Biochemist: A leucine at the very end of the target chain sits in the site we are looking at, on the HTH LytTR-type domain of the Salmonella typhi transcriptional regulator BtsR.

The target sequence is: IPCTGHSRIYLLQMDDVAFVSSRMSGVYVTSSEGKEGFTELTLRTLESRTPLLRCHRQFLVNMAHLQEIRLEDNGQAELILRNGLTVPVSRRYLKSLKEAIGL

The starting nanobody is: EVQLVESGGGVVQPGGSLRLSCAASGFTIENRIMYWYRQAAGIERELIAYITDNDIAYYVDSVKGRFTISRDNSENTMYLQMNSLRAEDTGLYYCARIAFKPTSRPGRLRLGFHWGQGTLVTVSS

Structure prediction before any mutation:
Amino acid sequence: IPCTGHSRIYLLQMDDVAFVSSRMSGVYVTSSEGKEGFTELTLRTLESRTPLLRCHRQFLVNMAHLQEIRLEDNGQAELILRNGLTVPVSRRYLKSLKEAIGL
Amino acid sequence: EVQLVESGGGVVQPGGSLRLSCAASGFTIENRIMYWYRQAAGIERELIAYITDNDIAYYVDSVKGRFTISRDNSENTMYLQMNSLRAEDTGLYYCARIAFKPTSRPGRLRLGFHWGQGTLVTVSS
């Protein structure tokens, strides 16, 4: 995934990607080490071109880094990654995620 | 009963090719994330590839460009095409699906897998 940091463009390998988030300022790729990089790609493009899974309107997750899932009573959930970071799963995406992971 | 049965392993020379199959029963593989792992003697099982519910493949760097994961939903079977095989590819190859395990905390499930029996791939000169 192409990312931008101080005066450089670099390619972040999929193994190093933990999740991708969309914010008002743009789309950011968070590495397994917790570092962030800006990308000009959209969540829609990344979802269609990479093995990242959509779990929230604003998040894609790398299932290679998944450690646990916490199911909440309100029909939402959190994915807990091996690096300790968490990624929300919204109600709209939880059903399809459960099918993909066999819940 | 959930079963995964790997086949297609064998002995091959370096540079050769093999196609592994993973026949699933007791569940359907369509729209499901499915995995290939391998285990060399003396080390833990290592992830090598998975295919997403949208049929997009992930590969670890050591196999990228040489291995191709795919599936045939009508036969409920996943495949791993292995090209340009090397001696370090020798090992027992497993297909897997996620099988979450309960934790001591309510509502919290830990990642686990349901494994097949494995198929042996030997790459030797």

How should I read the trials?

Structural biologist: Every structure and outcome here is computed, and no affinity is measured. Each trial mutates the working design, the best nanobody so far, and is compared with it. Numbering runs sequentially along each chain, with no antibody scheme.

Biochemist: The first trial combines Y35L, T52Y and R108D. What happens?

Structural biologist: They are predicted to impair binding and are dropped. In CDR3, D108 trades a salt bridge with target E68 for one with target R70, so either charge has a repelling neighbour. In CDR1, L35 loses a faint touch on target M63, while Y52 in CDR2 shifts from target P51 toward A100. No single culprit can be identified.

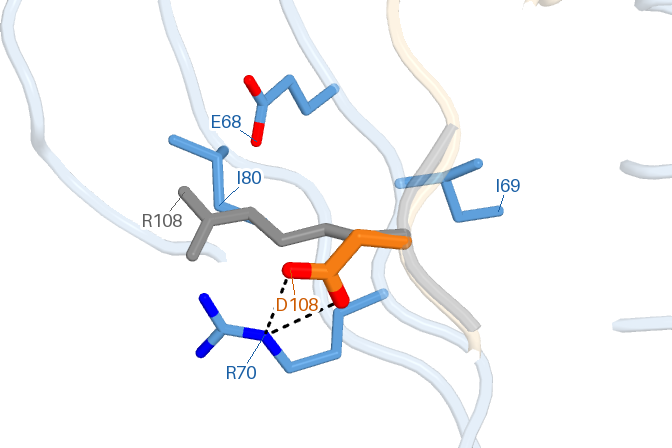
R108D near target E68 and R70, with the old side chain gray, the new one orange and target residues blue. Throughout, dashed lines are the polar contacts of just the one model drawn; the text goes by what most predictions agree on, which may be fewer bonds.

Biochemist: What about I56V, R108Y and L111A?

Structural biologist: Predicted binding is about the same, so the starting design stays. V56 in CDR2 keeps target T50 and P51. Y108 gives up the salt bridge but hydrogen-bonds to target R70 and reaches I80. A111 retains the backbone hydrogen bond to target Q67, which may explain why a small side chain is tolerated.

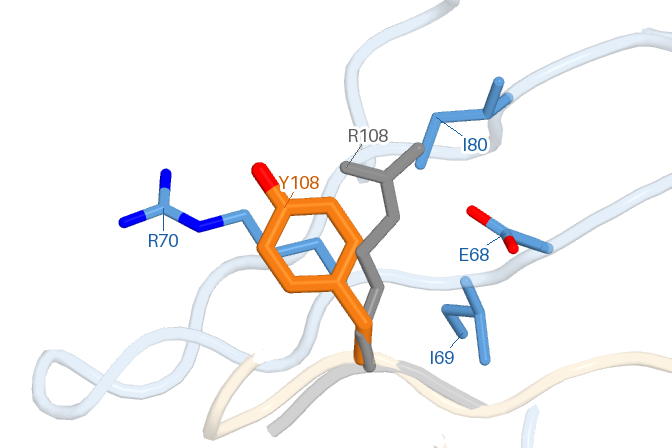
R108Y beside target E68, R70 and I80.

Biochemist: And Y58F alone?

Structural biologist: It makes no appreciable predicted difference and is not kept. Removing this CDR2 hydroxyl removes a hydrogen bond to target D15, but the ring still lies against target M14, D15, P51 and A64. The bond appears dispensable.

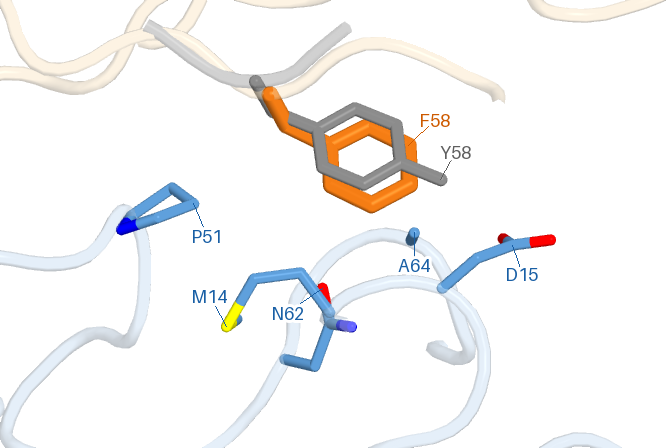
Y58F among target M14, D15, P51 and A64.

Biochemist: How do E30R, Y35W and L111K fare?

Structural biologist: They are predicted to improve binding, and all enter the working design. Where tyrosine only grazes target M63, the larger W35 rests against M63 and A64. K111 preserves leucine's contacts and adds hydrogen bonds to the target backbone at M63 and L66. R30 only brushes target E99, although neighbouring binder N31 now hydrogen-bonds to it. Better filling by tryptophan is plausible, but the mutations share the credit.

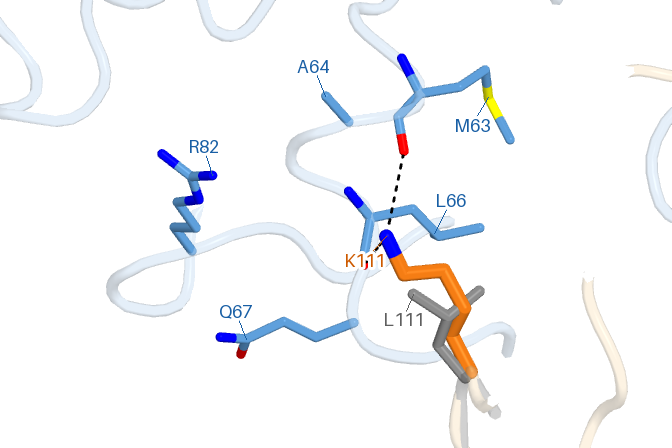
L111K beside target M63, L66 and Q67.

Biochemist: What does K111V do to that design?

Structural biologist: Predicted binding holds steady, and lysine stays. Valine loses the side-chain hydrogen bonds but keeps contact with target L66 and Q67, including the backbone pairing. That suggests the lysine's amine is not essential to the previous gain.

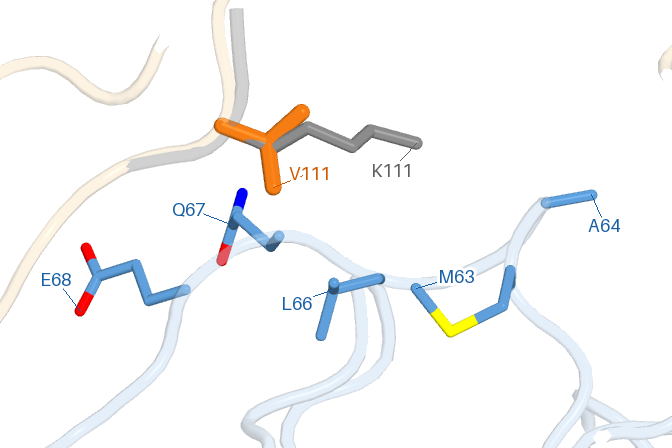
K111V beside target M63, L66 and Q67.

Biochemist: Suppose the mutations are R32Q, W35Y and D53R.

Structural biologist: That is a large predicted loss, so they are discarded. Q32 loses arginine's hydrogen bond to the target backbone at E99, and Y35 lets go of target M63 and A64. R53 keeps target A100 and adds a bond to the backbone of target S96, apparently without compensating.

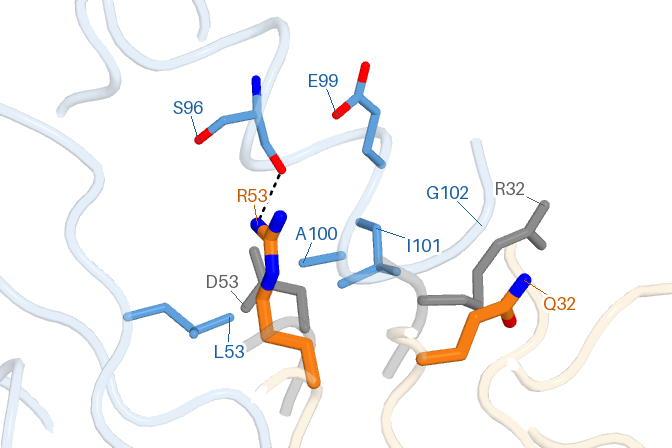
D53R and R32Q near target S96, E99, A100 and G102.

Biochemist: What comes of I56W, F100S and K111F?

Structural biologist: This variant is less likely to bind, by the model, and is set aside. F100 in CDR3 nestles among target L66, I69, I101 and L103, a hydrophobic cluster that small, polar serine no longer engages. The pose shifts, with F111 pairing with target I69 instead of Q67, and W56 leaving target P51 and reaching R49. Losing the ring at 100 is a likely cause, though it is not tested alone.

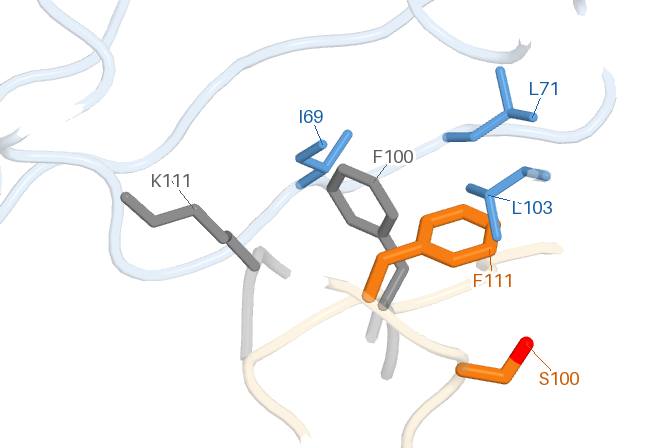
K111F and F100S near target I69, L71 and L103, with the old binder laid onto the new pose.

Biochemist: And Y50T, D53V and L111 restored through K111L?

Structural biologist: Together they are predicted to impair binding severely, and none is kept. T50 in CDR2 still touches target P51 but loses tyrosine's hydrogen bond to target N62, and binder I33 comes away from target L53 and M63. V53 keeps target A100, and L111 keeps its backbone pairing. Since position 111 tolerates valine, the CDR2 mutations are the likelier suspects.

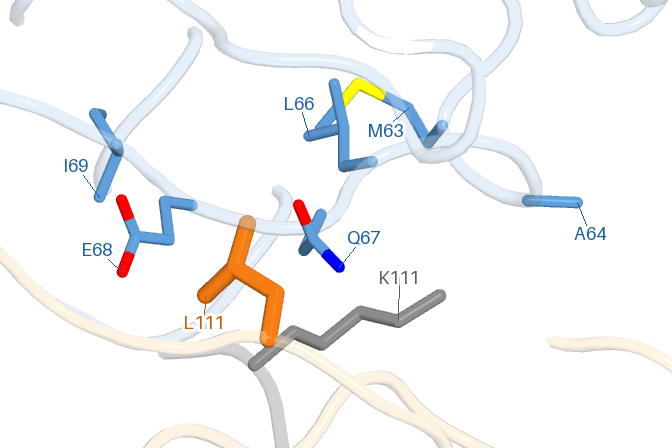
K111L alongside target L66, Q67, E68 and I69.

Biochemist: How about R32M, D53N and N54G?

Structural biologist: They bring a predicted gain and join the working design. M32 gives up the bond to the target E99 backbone and only skims that region, N53 stays against target A100, and position 54 has no stable contact before or after. Elsewhere, binder R97 gains a hydrogen bond to the target G102 backbone, and binder Y58 regains its bond to target D15. Glycine might ease the CDR2 turn, but the mutated residues' contacts don't explain the gain.

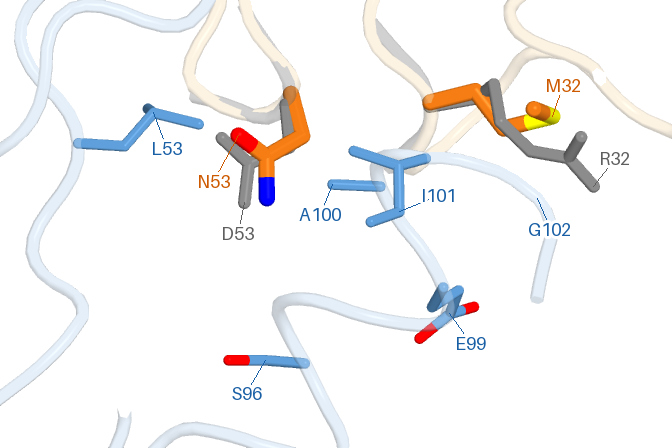
R32M and D53N near target E99, A100, I101 and G102.

Biochemist: What does Y58F do in this background?

Structural biologist: The prediction is again essentially unchanged, so tyrosine remains. The bond to target D15 goes while the ring stays against target M14, D15 and P51, further evidence that the hydroxyl contributes little.

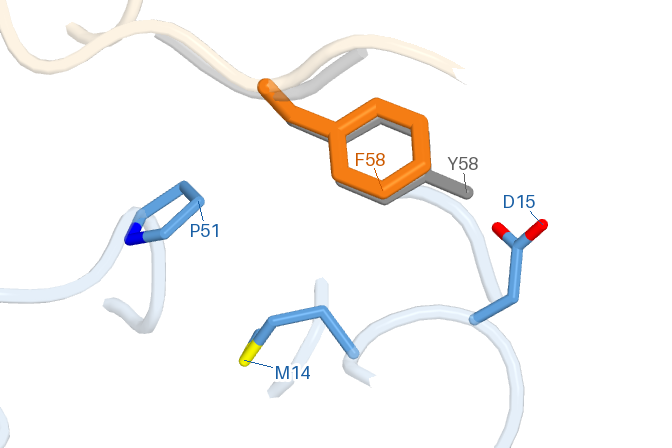
Y58F with target M14, D15 and P51.

Biochemist: What follows from M32Q, W35Y and T52V?

Structural biologist: The nanobody is far less likely to bind, by the model, and the working design stands. Q32 bonds to the target E99 backbone, and V52 keeps threonine's contacts with target P51 and L53. The clearest loss at a mutated position is at 35, where tyrosine leaves target A64 and hardly reaches M63. That may contribute, but it need not account for the whole drop.

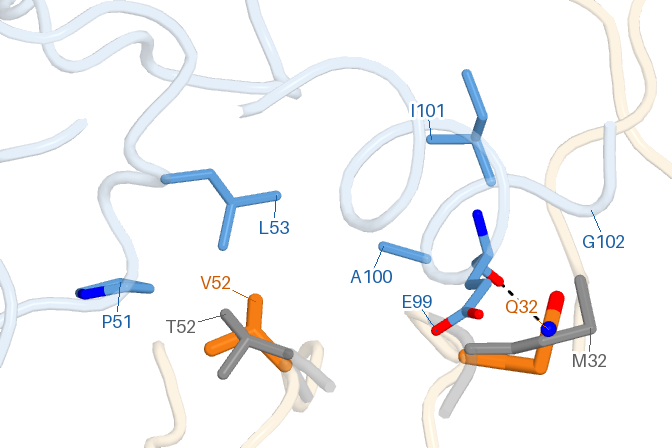
M32Q and T52V near target P51, L53 and E99.

Biochemist: And R105Q?

Structural biologist: Predicted binding scarcely moves, and the mutation is not adopted. Neither side chain at this CDR3 position holds a lasting contact with the target.

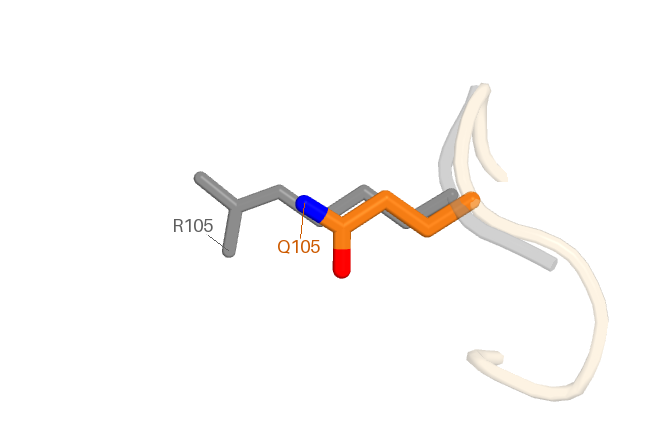
R105Q, with no target residue close enough to draw.

Biochemist: What about A57T?

Structural biologist: It is neutral in the prediction, so alanine stays. Both residues only graze target P51 from CDR2. Binder N31 loses its contact with target E99, at no evident cost.

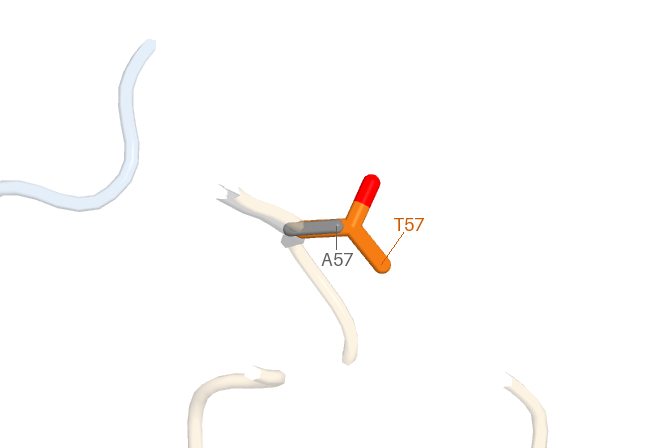
A57T, with no target residue within drawing range.

Biochemist: And A57E, putting a charge there?

Structural biologist: There is neither a predicted gain nor a loss, and it is left out. Glutamate also just brushes target P51, so this position seems too peripheral for its chemistry to matter much.

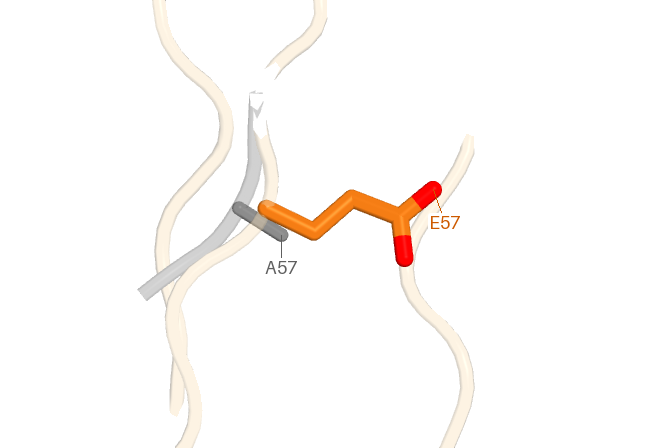
A57E, with no target residue near enough to show.

Biochemist: How does the combination of W35Y, R108Y and K111R do?

Structural biologist: It is predicted to impair binding and is rejected. R111 reproduces lysine's contacts with target L66 and Q67. Y108 exchanges the target E68 salt bridge for contacts with R70 and I80, as it does in an earlier neutral trial. Suspicion therefore falls on Y35, which again gives up most of the packing against target M63 and A64.

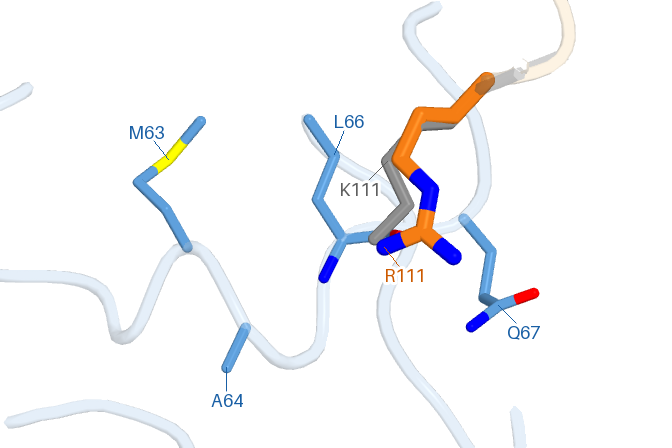
K111R beside target M63, L66 and Q67.

Biochemist: What happens with N31I?

Structural biologist: It gives a predicted loss, so asparagine stays in CDR1. N31 hydrogen-bonds to target E99, whereas isoleucine only skims target E99 and A100. That bond also disappears in neutral trials, so its absence is an incomplete explanation. A branched, nonpolar side chain may simply fit poorly beside the glutamate.

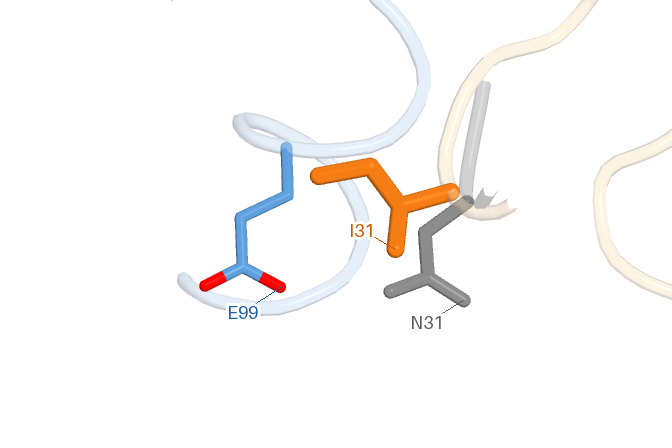
N31I next to target E99.

Biochemist: And W35Y with A57T and R108Y?

Structural biologist: By the model, that design is less likely to bind, and it goes no further. T57 makes no stable contact, Y108 leaves target E68 to lie against R70 and I80, and Y35 retains only a trace of contact with target M63. A57T is neutral alone, and every combination that removes W35 fares worse, which points toward tryptophan without isolating it.

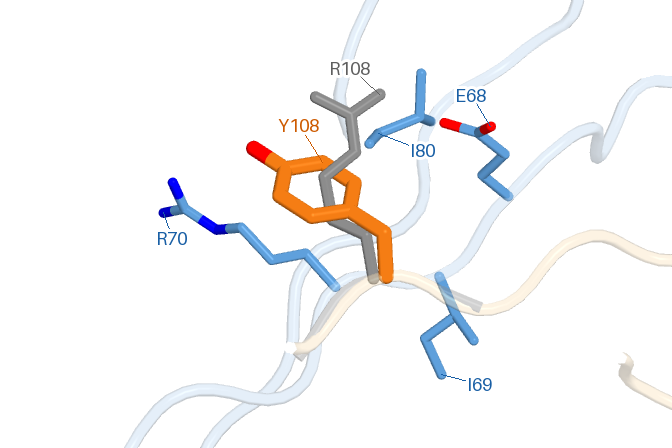
R108Y near target E68, R70 and I80.

Biochemist: What do G107Y, L109A and K111W do?

Structural biologist: They produce a large predicted loss and are dropped. The CDR3 backbone still pairs with target L71, I69 and Q67, while Y107 adds a hydrogen bond to target D73 and W111 lies against target M63. However, A109 loses leucine's packing with target I69 and L103. Uncovering that hydrophobic patch is a plausible cause, although the new bulky rings may also contribute.

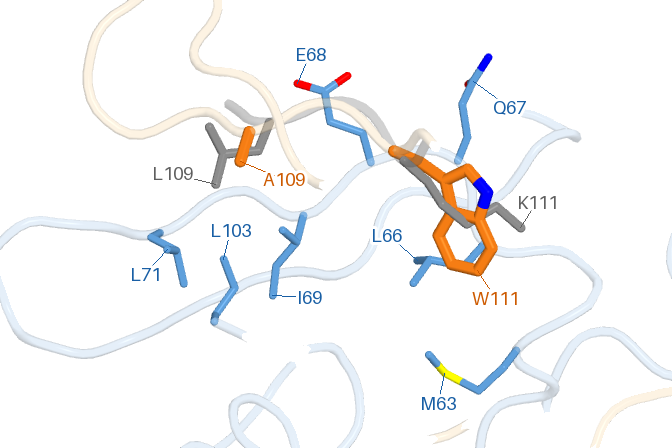
K111W and L109A near target M63, L66, I69 and L103.

Biochemist: What about G112S?

Structural biologist: It is predicted to improve binding slightly and is kept. Neither glycine nor serine at this CDR3 position makes a stable target contact, and binder Y58 loses its bond to target D15. Binder R108 no longer sits close to the like charge of target R70, but the contacts offer no firm explanation.

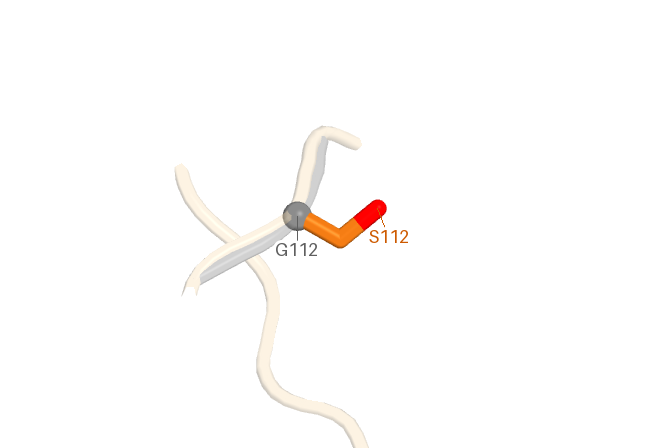
G112S, with no target residue close enough to draw.

Biochemist: Which design is best overall?

Structural biologist: The one carrying E30R, R32M, Y35W, D53N, N54G, L111K and G112S. It is far more likely to bind than the starting nanobody, by the model, and its interface is predicted with confidence.

Its sequence is: EVQLVESGGGVVQPGGSLRLSCAASGFTIRNMIMWWYRQAAGIERELIAYITNGDIAYYVDSVKGRFTISRDNSENTMYLQMNSLRAEDTGLYYCARIAFKPTSRPGRLRKSFHWGQGTLVTVSS

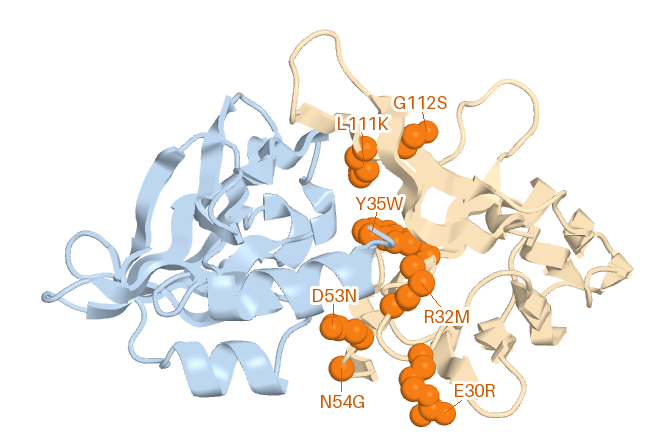
The final complex, with the target pale blue, the binder pale orange and side chains that differ from the start as orange spheres.

Biochemist: So what does this target want from a binder?

Structural biologist: The predictions favor a CDR3 whose backbone at 107, 109 and 111 pairs with the target strand at L71, I69 and Q67. Beside that pairing, they favor large hydrophobic side chains, binder F100 and L109, covering the patch formed by target L66, I69, I101 and L103.

In CDR1, they favor tryptophan at 35 by target M63 and A64, and polar asparagine at 31 by target E99. Binder I33, which is never mutated, lies against target L53, M63 and A100. In CDR2, the favored design has Y50 bonding to target N62 and an aromatic ring at 58 against target M14 and P51, with the latter's hydroxyl optional. Binder positions 57 and 105 look permissive, and 111 accepts valine as well as lysine.

The predictions argue against isoleucine at 31 and against shrinking binder residues 35, 50, 100 or 109, although the evidence on shrinking comes from combined mutations. They also give little reason to trade hydrophobic packing for extra hydrogen bonds at the edge of the site.